# Designing a nanobody against a Thermoprotei protein

The target was a nucleotidyltransferase domain-containing protein from Thermoprotei.

Target sequence: MSINYYEVELEKVKEAVREVLEKYDYILIAVIFGSVLRRRIVRDVDIGIITSRPLAFRELTEIASQLEEKLSVEIDIVPLEEAPPLLRYKALSEGLIVINRDPKKYHYLLSEAFMELNDFEISLKMASKKPGVQ

Starting nanobody, numbered sequentially along the chain: QVQLQESGGGLVQAGGSLRLSCAASGTTNYFFRMGWYRQAPGKERELVASITFDGRTNYADSVKGRFTISRDNAKNTVYLQMNSLKPEDTAVYYCAVGPGMRSFDSEYYAYWGQGTQVTVSS

Folding the sequences together gives this model.
Amino acid sequence: MSINYYEVELEKVKEAVREVLEKYDYILIAVIFGSVLRRRIVRDVDIGIITSRPLAFRELTEIASQLEEKLSVEIDIVPLEEAPPLLRYKALSEGLIVINRDPKKYHYLLSEAFMELNDFEISLKMASKKPGVQ
Amino acid sequence: QVQLQESGGGLVQAGGSLRLSCAASGTTNYFFRMGWYRQAPGKERELVASITFDGRTNYADSVKGRFTISRDNAKNTVYLQMNSLKPEDTAVYYCAVGPGMRSFDSEYYAYWGQGTQVTVSS
């Protein structure tokens, strides 16, 4: 198996993501997340999106292809509303916001993901305790 | 809400074959990555195979050449053809689906099946 690594500059990634994605009115929120926030050499660039309607796979690959052409790096576009709560929380809380057309939705989804994670942690703690302990 | 219906597990002798199926249904169209994971007693869950909507595949080294993943996008169903089975393949096999386009990390799978037991006798 061949593993490809790419050298990227975060500011160039920001500019390209904004330039390409801002043309799509249905993209309400776009964030850059994952290892590119911490490293210059990465396997891909993760971009989380929140959209006003579900997108077809071809629509996502078209956007990814435009970014890959500009940046010469593999792009993974993740619809965050369909992502697991931990991934959604990490993307929204730690991600670099590039597009935010709906600040109320941004805060709502971040808060919901946080609460889902807290409920999960509480459930795990309760399940690991002996009967009769609160 | 998404439901995953797994089938095809069972008991088989070493050298035999099984075919697992997993049909995904629900209110979302983000079944872009489908995959199979397995977990043997006392071991961590590991990737077996994954497939993207456009047919790109990834296999664990331990199953390459023996297992084949495929999918039917019209039915949102993923299959795992398992040939030349070994006792080491004994595990619970889990179907998983999620919205990731390229990532193979289990973190990107949003929904998991209940699992189907595969037992390979020597």

All structures and binding effects described here came from computation rather than measurement.

## 1. A110S

Binder A110, in CDR3, rested against target P84. A110S was evaluated for its effect on binding, and the prediction was strongly favorable. Serine kept that contact and added a hydrogen bond to the backbone of target E82, while binder P99 gained contact with target A83. The small hydroxyl probably anchored the loop without crowding it. This design became the template for further replacements.

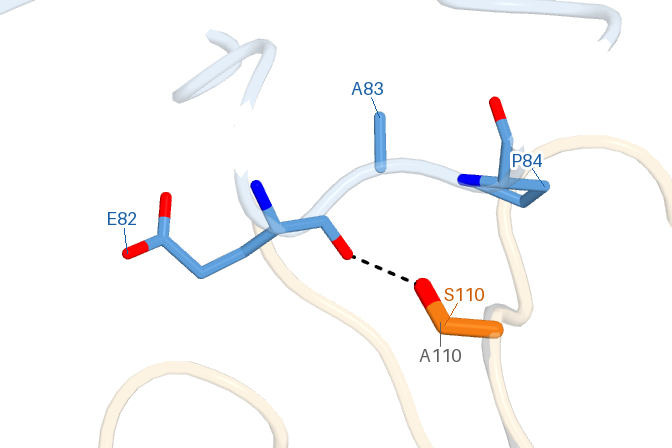
A110S, with the old side chain gray, the new one orange, and target E82, A83 and P84 blue. The close-ups each come from a single predicted structure, whose polar contacts are dashed; the discussion ignores those that don't recur across predictions.

## 2. N29R, G100T, S110A

Binder N29, in CDR1, touched target E82, G100 grazed the target strand around D76, and S110 bonded to the E82 backbone. When N29R, G100T and S110A were put into the binder, predicted affinity fell. R29 met target P54 and T100 hydrogen-bonded to D76, but A110 lost the backbone bond. Undoing the earlier serine gain likely contributed, and the template stayed.

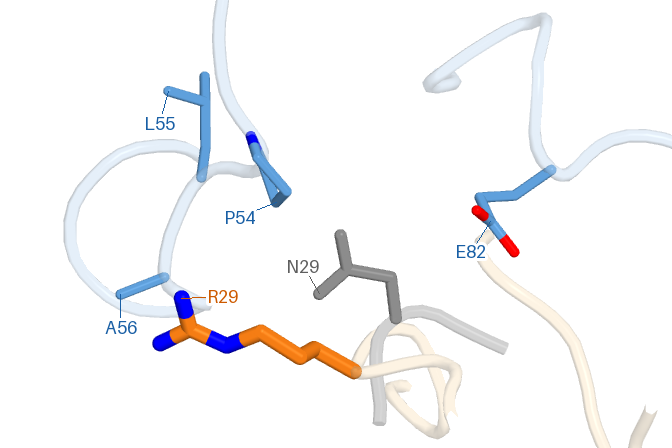
N29R beside target P54, L55, A56 and E82.

## 3. D54E, T57S, S110V

In CDR2, binder D54 lay against target F57 and T57 had no steady partner; S110 held target E82 and P84. With D54E, T57S and S110V in place, the binder was predicted to underperform the template badly, and the design was dropped. It could not be placed reliably, so contacts offered no explanation, although valine lacks serine's hydroxyl.

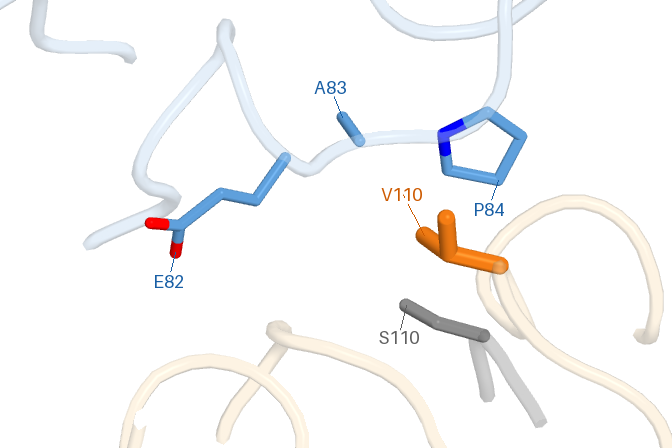
S110V near target E82, A83 and P84.

## 4. N29M, P99W, Y109V, S110L

Binder P99 nestled against target P79, E82 and A83. N29 and S110 also met E82, and Y109 brushed target P84. Introduced together, N29M, P99W, Y109V and S110L gave a severely compromised computed affinity. No trustworthy binding geometry emerged, and none was kept. Tryptophan and leucine may have crowded a surface that compact residues had fitted, though no single cause was isolated.

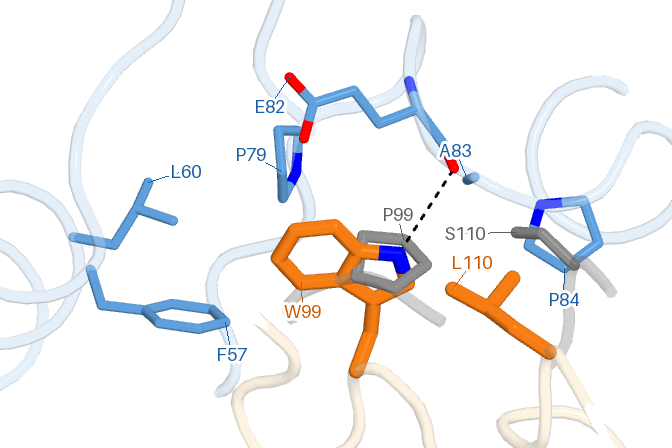
P99W and S110L with target F57, P79, E82, A83 and P84.

## 5. N29F, D54G, Y109E

Binder N29 and D54 contacted target E82 and F57, respectively, while Y109 only skimmed P84. Given N29F, D54G and Y109E, the design was expected to fall far short of the template in binding. Its placement was too uncertain to explain the loss, and it was set aside.

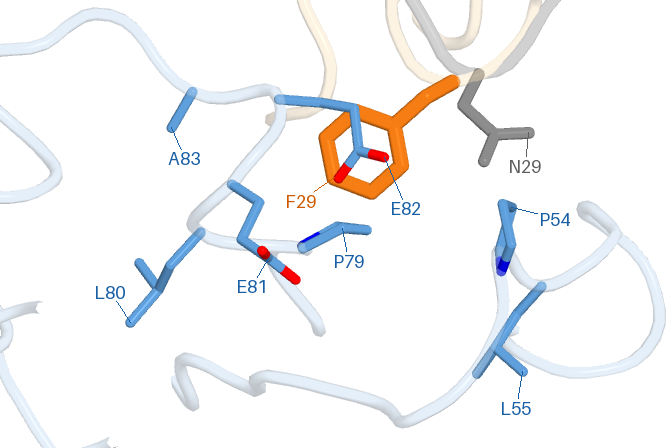
N29F, laid onto the earlier design's pose, near target P54, L55, P79 and E82.

## 6. Y30F, Y108N, S110F

Binder Y108 hydrogen-bonded to target D46 and leaned on V78 and L87, while Y30 and S110 engaged target E82. Y30F, Y108N and S110F were evaluated together, and the predicted effect on binding was strongly unfavorable. The binder shifted, leaving the new side chains with only glancing contacts and breaking the bond from its R102 backbone to target D76. Losing polar anchors and hydrophobic contact together was a plausible cause. The template was retained.

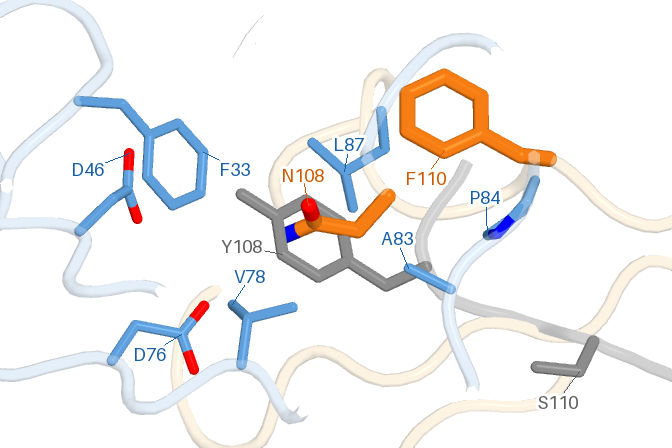
Y108N and S110F with target D46, V78, P84 and L87.

## 7. F32M

Binder F32, in CDR1, sat against target A56, F57 and L60. When F32M was put into the binder, predicted affinity fell sharply. Methionine still reached F57 and L60 but not A56, and binder D54, P99 and M101 also lost contacts. A rigid ring apparently supported this hydrophobic cluster better than a flexible chain, so F32 stayed.

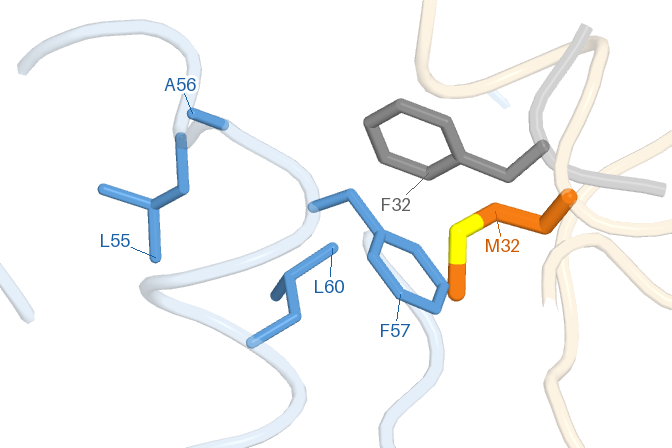
F32M beside target L55, A56, F57 and L60.

## 8. Y108F

Binder Y108 offered its hydroxyl to target D46 and its ring to V78 and L87. With Y108F in place, the modelled binder underperformed the template by a wide margin. The ring kept its hydrophobic partners and added target F33, but the hydrogen bond vanished, as did contacts made by binder N29, P99 and M101. In this background, the added packing seemingly did not cover those losses. The template was unchanged.

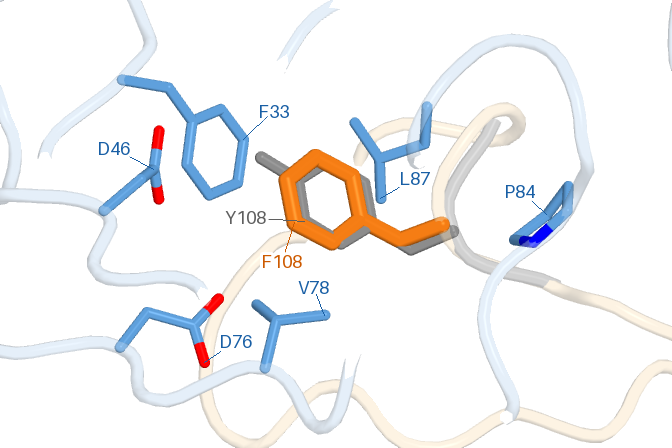
Y108F among target F33, D46, V78 and L87.

## 9. D54N, T57E, P99R

Binder D54 touched target F57, T57 made no lasting contact, and P99 fitted against target P79, E82 and A83. Introducing D54N, T57E and P99R left predicted affinity greatly compromised, and the design was discarded. No dependable complex was available to interpret, though removing proline might have altered the shape of CDR3.

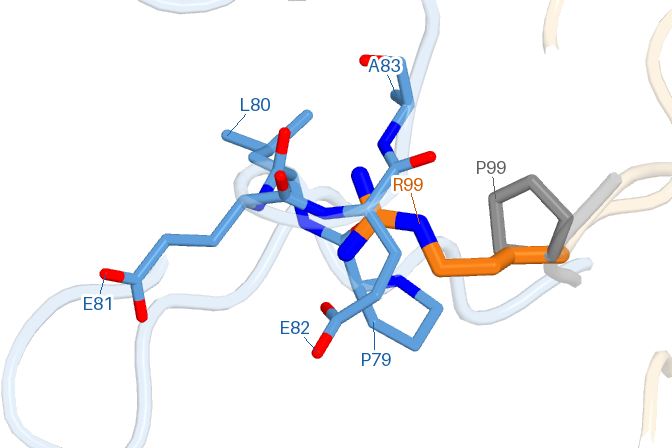
P99R, laid onto the earlier design's pose, near target P79, E81, E82 and A83.

## 10. F32Y, N58D, S110A

Binder F32 contacted target A56, F57 and L60, N58 had no regular partner, and S110 bonded to target E82. Given F32Y, N58D and S110A, the design was expected to bind far less well than the template, which was kept. Y32 gained a hydrogen bond to the backbone of target L55 but lost A56, and A110 gave up the E82 bond. Because serine's removal probably accounted for part of the drop, tyrosine's own effect remained unclear.

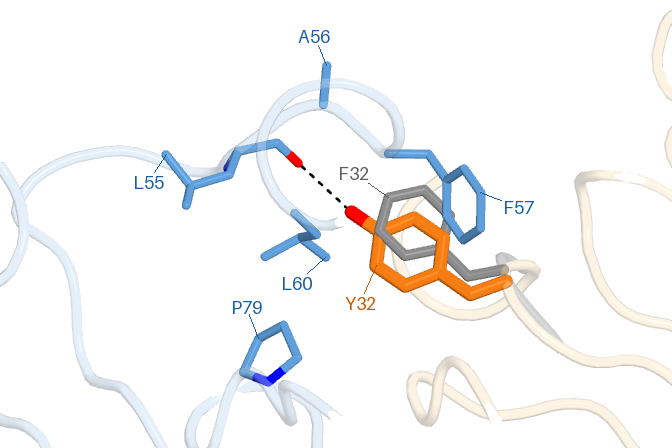
F32Y beside target L55, A56, F57 and L60.

## 11. N29E, F53K, G100S

Binder N29 touched target E82, F53 rested on target F57, and G100 lay loosely near target D76. N29E, F53K and G100S were evaluated for their effect on binding, and the computed call was about neutral. E29 made only faint contact, K53 still met F57, and S100 hydrogen-bonded to D76. Binder T28 and Y30 gained hydrogen bonds, whereas F32, M101 and S103 lost contacts. Gains and losses may have cancelled, and the template stood.

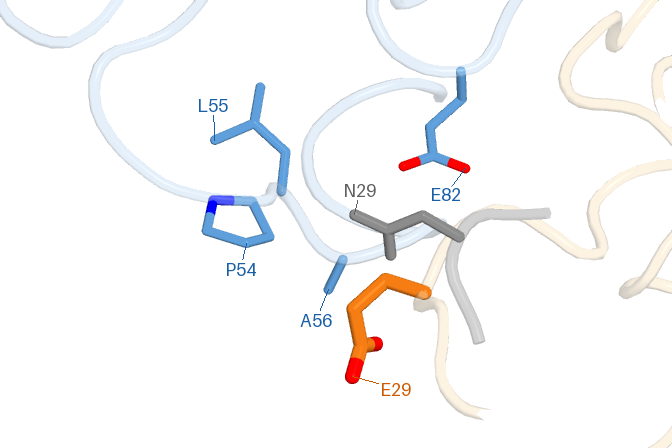
N29E near target P54, L55, A56 and E82.

## 12. F53E, Y108F, Y109F

Binder F53 lay on target F57, Y108 bonded to target D46, and Y109 grazed target P84. When F53E, Y108F and Y109F were put into the binder, predicted affinity rose. E53 kept the F57 contact, now joined by binder T52. F108 settled against target F33, D46, V78 and L87, while F109 remained marginal.

Y108F alone had been very costly, so its companions apparently offset that cost or changed how the ring fitted; the contacts did not settle which. All three replacements entered the template.

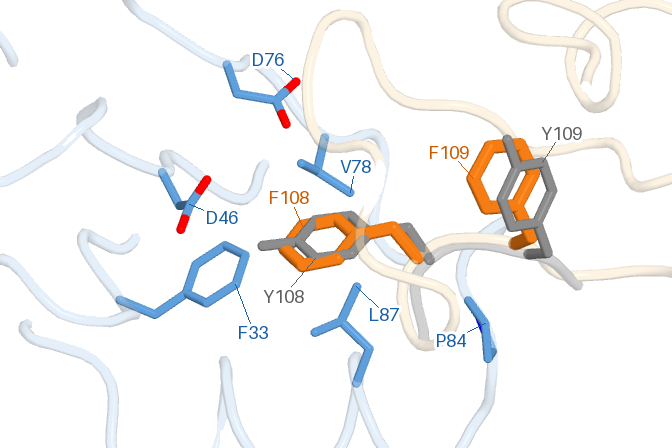
Y108F and Y109F with target F33, D46, V78, P84 and L87.

## 13. R33M, G100S, M101I, D105R

Binder R33 and D105 had no stable target contacts, and G100 only brushed target D76 and I77. M101 stretched across target F57, L60, T61, A64 and I77, with its backbone bonded to D76. Introduced together, R33M, G100S, M101I and D105R gave an improved predicted affinity.

R105 formed salt bridges with target D44 and D46, and S100 hydrogen-bonded to D76. I101 kept methionine's contacts except A64 and added a backbone-to-backbone hydrogen bond with I77. M33 remained unengaged, and binder E107 lost its salt bridge to target K90. Reversing a negative charge beside target aspartates plausibly helped, as might isoleucine's preference for strand geometry, but neither was tested alone. This design became the template.

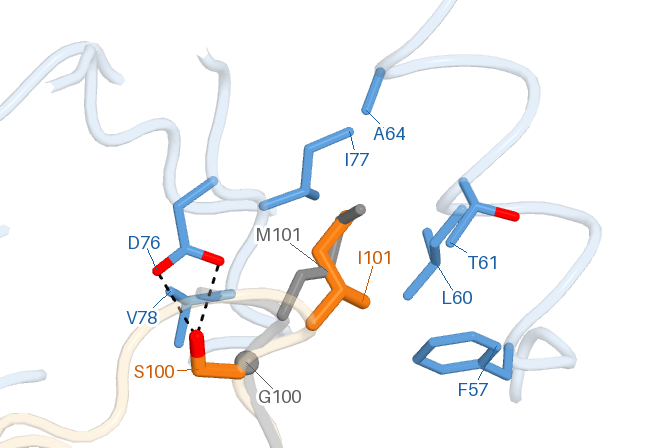
M101I and G100S with target F57, L60, T61, D76 and I77.

## 14. N29S, E53R, R102G, F109S

Binder R102 formed salt bridges with target E68 and E74 and hydrogen bonds with I75 and D76. Binder N29, E53 and F109 touched target P54, F57 and, lightly, P84. Given N29S, E53R, R102G and F109S, the design was expected to fall far below the template in binding, and it was abandoned. Its position on the target was unresolved. Losing the well-connected arginine was a reasonable suspect, but an unproven one.

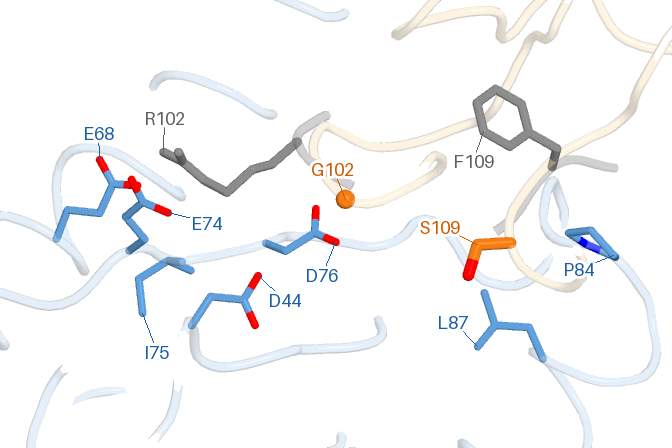
R102G and F109S with target E68, E74, I75, D76 and P84.

## 15. S100G

Binder S100 hydrogen-bonded to target D76. S100G was evaluated alone, and its predicted effect on binding was roughly neutral. Glycine made no steady contact, and D76 lost its bond to the binder's I101 backbone while gaining one to that of S103. The serine thus seemed dispensable, suggesting that the gain in design 13 came from the other replacements. The template kept S100.

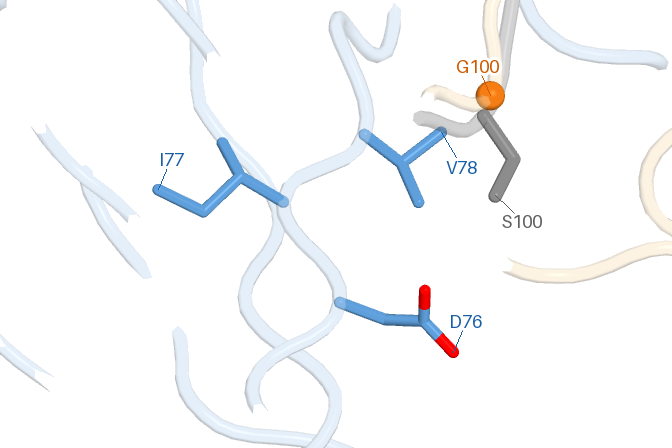
S100G beside target D76, I77 and V78.

## 16. D54Y, I101F, R102K

Binder D54 touched target F57, I101 paired its backbone with target I77, and R102 bridged to target E68 and E74. With D54Y, I101F and R102K in place, the binder was predicted to underperform the template greatly. Y54 and F101 kept the earlier packing, and K102 kept the salt bridges. However, the backbone bonds from position 101 to I77 and from 102 to target D76 disappeared. Hydrophobicity and charge were perhaps insufficient without a close fit along the target strand. None was carried forward.

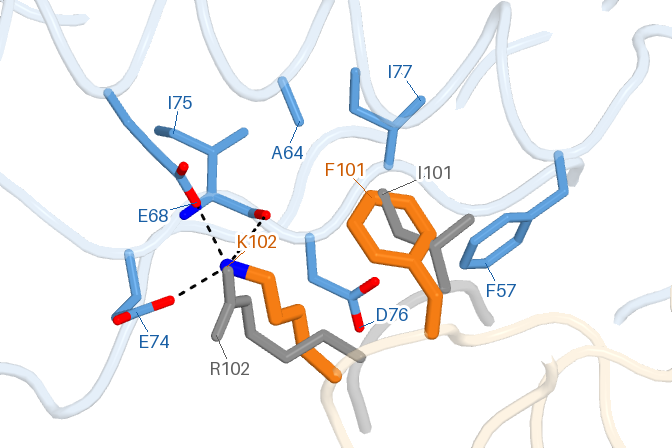
I101F and R102K with target F57, E68, E74, D76 and I77.

## 17. N29D

Binder N29 rested against target P54. Introduced into the binder, N29D left computed affinity approximately conserved. Aspartate had no lasting partner, but binder Y30 picked up P54, possibly compensating. The template retained N29.

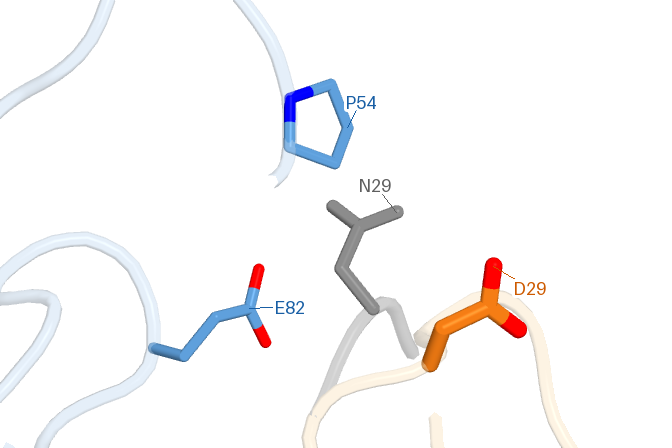
N29D near target P54 and E82.

## The best design and what the target favored

Design 13 was the best overall, with a confidently modelled interface and far better predicted binding than the start. It carried R33M, F53E, G100S, M101I, D105R, Y108F, Y109F and A110S.

Final sequence: QVQLQESGGGLVQAGGSLRLSCAASGTTNYFFMMGWYRQAPGKERELVASITEDGRTNYADSVKGRFTISRDNAKNTVYLQMNSLKPEDTAVYYCAVGPSIRSFRSEFFSYWGQGTQVTVSS

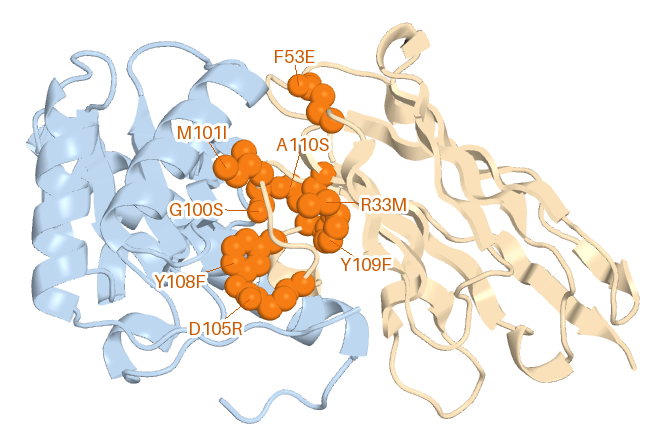
The final complex, with the target pale blue, the binder pale orange, and side chains that differ from the start as orange spheres.

The predictions favored an interface carried mainly by CDR3. Hydrophobic I101 covered target F57 and L60 while pairing with the strand at I77, and arginines at binder positions 102 and 105 met the target's acidic E68, E74, D44 and D46. Small, hydrogen-bonding serine at binder position 110 gave the clearest individual gain, with compact P99 nearby. Phenylalanine was preferred to methionine at binder position 32, and position 108 suited an aromatic ring against target V78 and L87, though phenylalanine succeeded there only alongside other replacements.

Binder positions 29, 53 and 100 tolerated some variation. The predictions argued against giving up S110 or the ring at 32. Less certainly, because these replacements came in groups, they also disfavored bulky residues at 99, phenylalanine at 101, and replacing D54 or R102.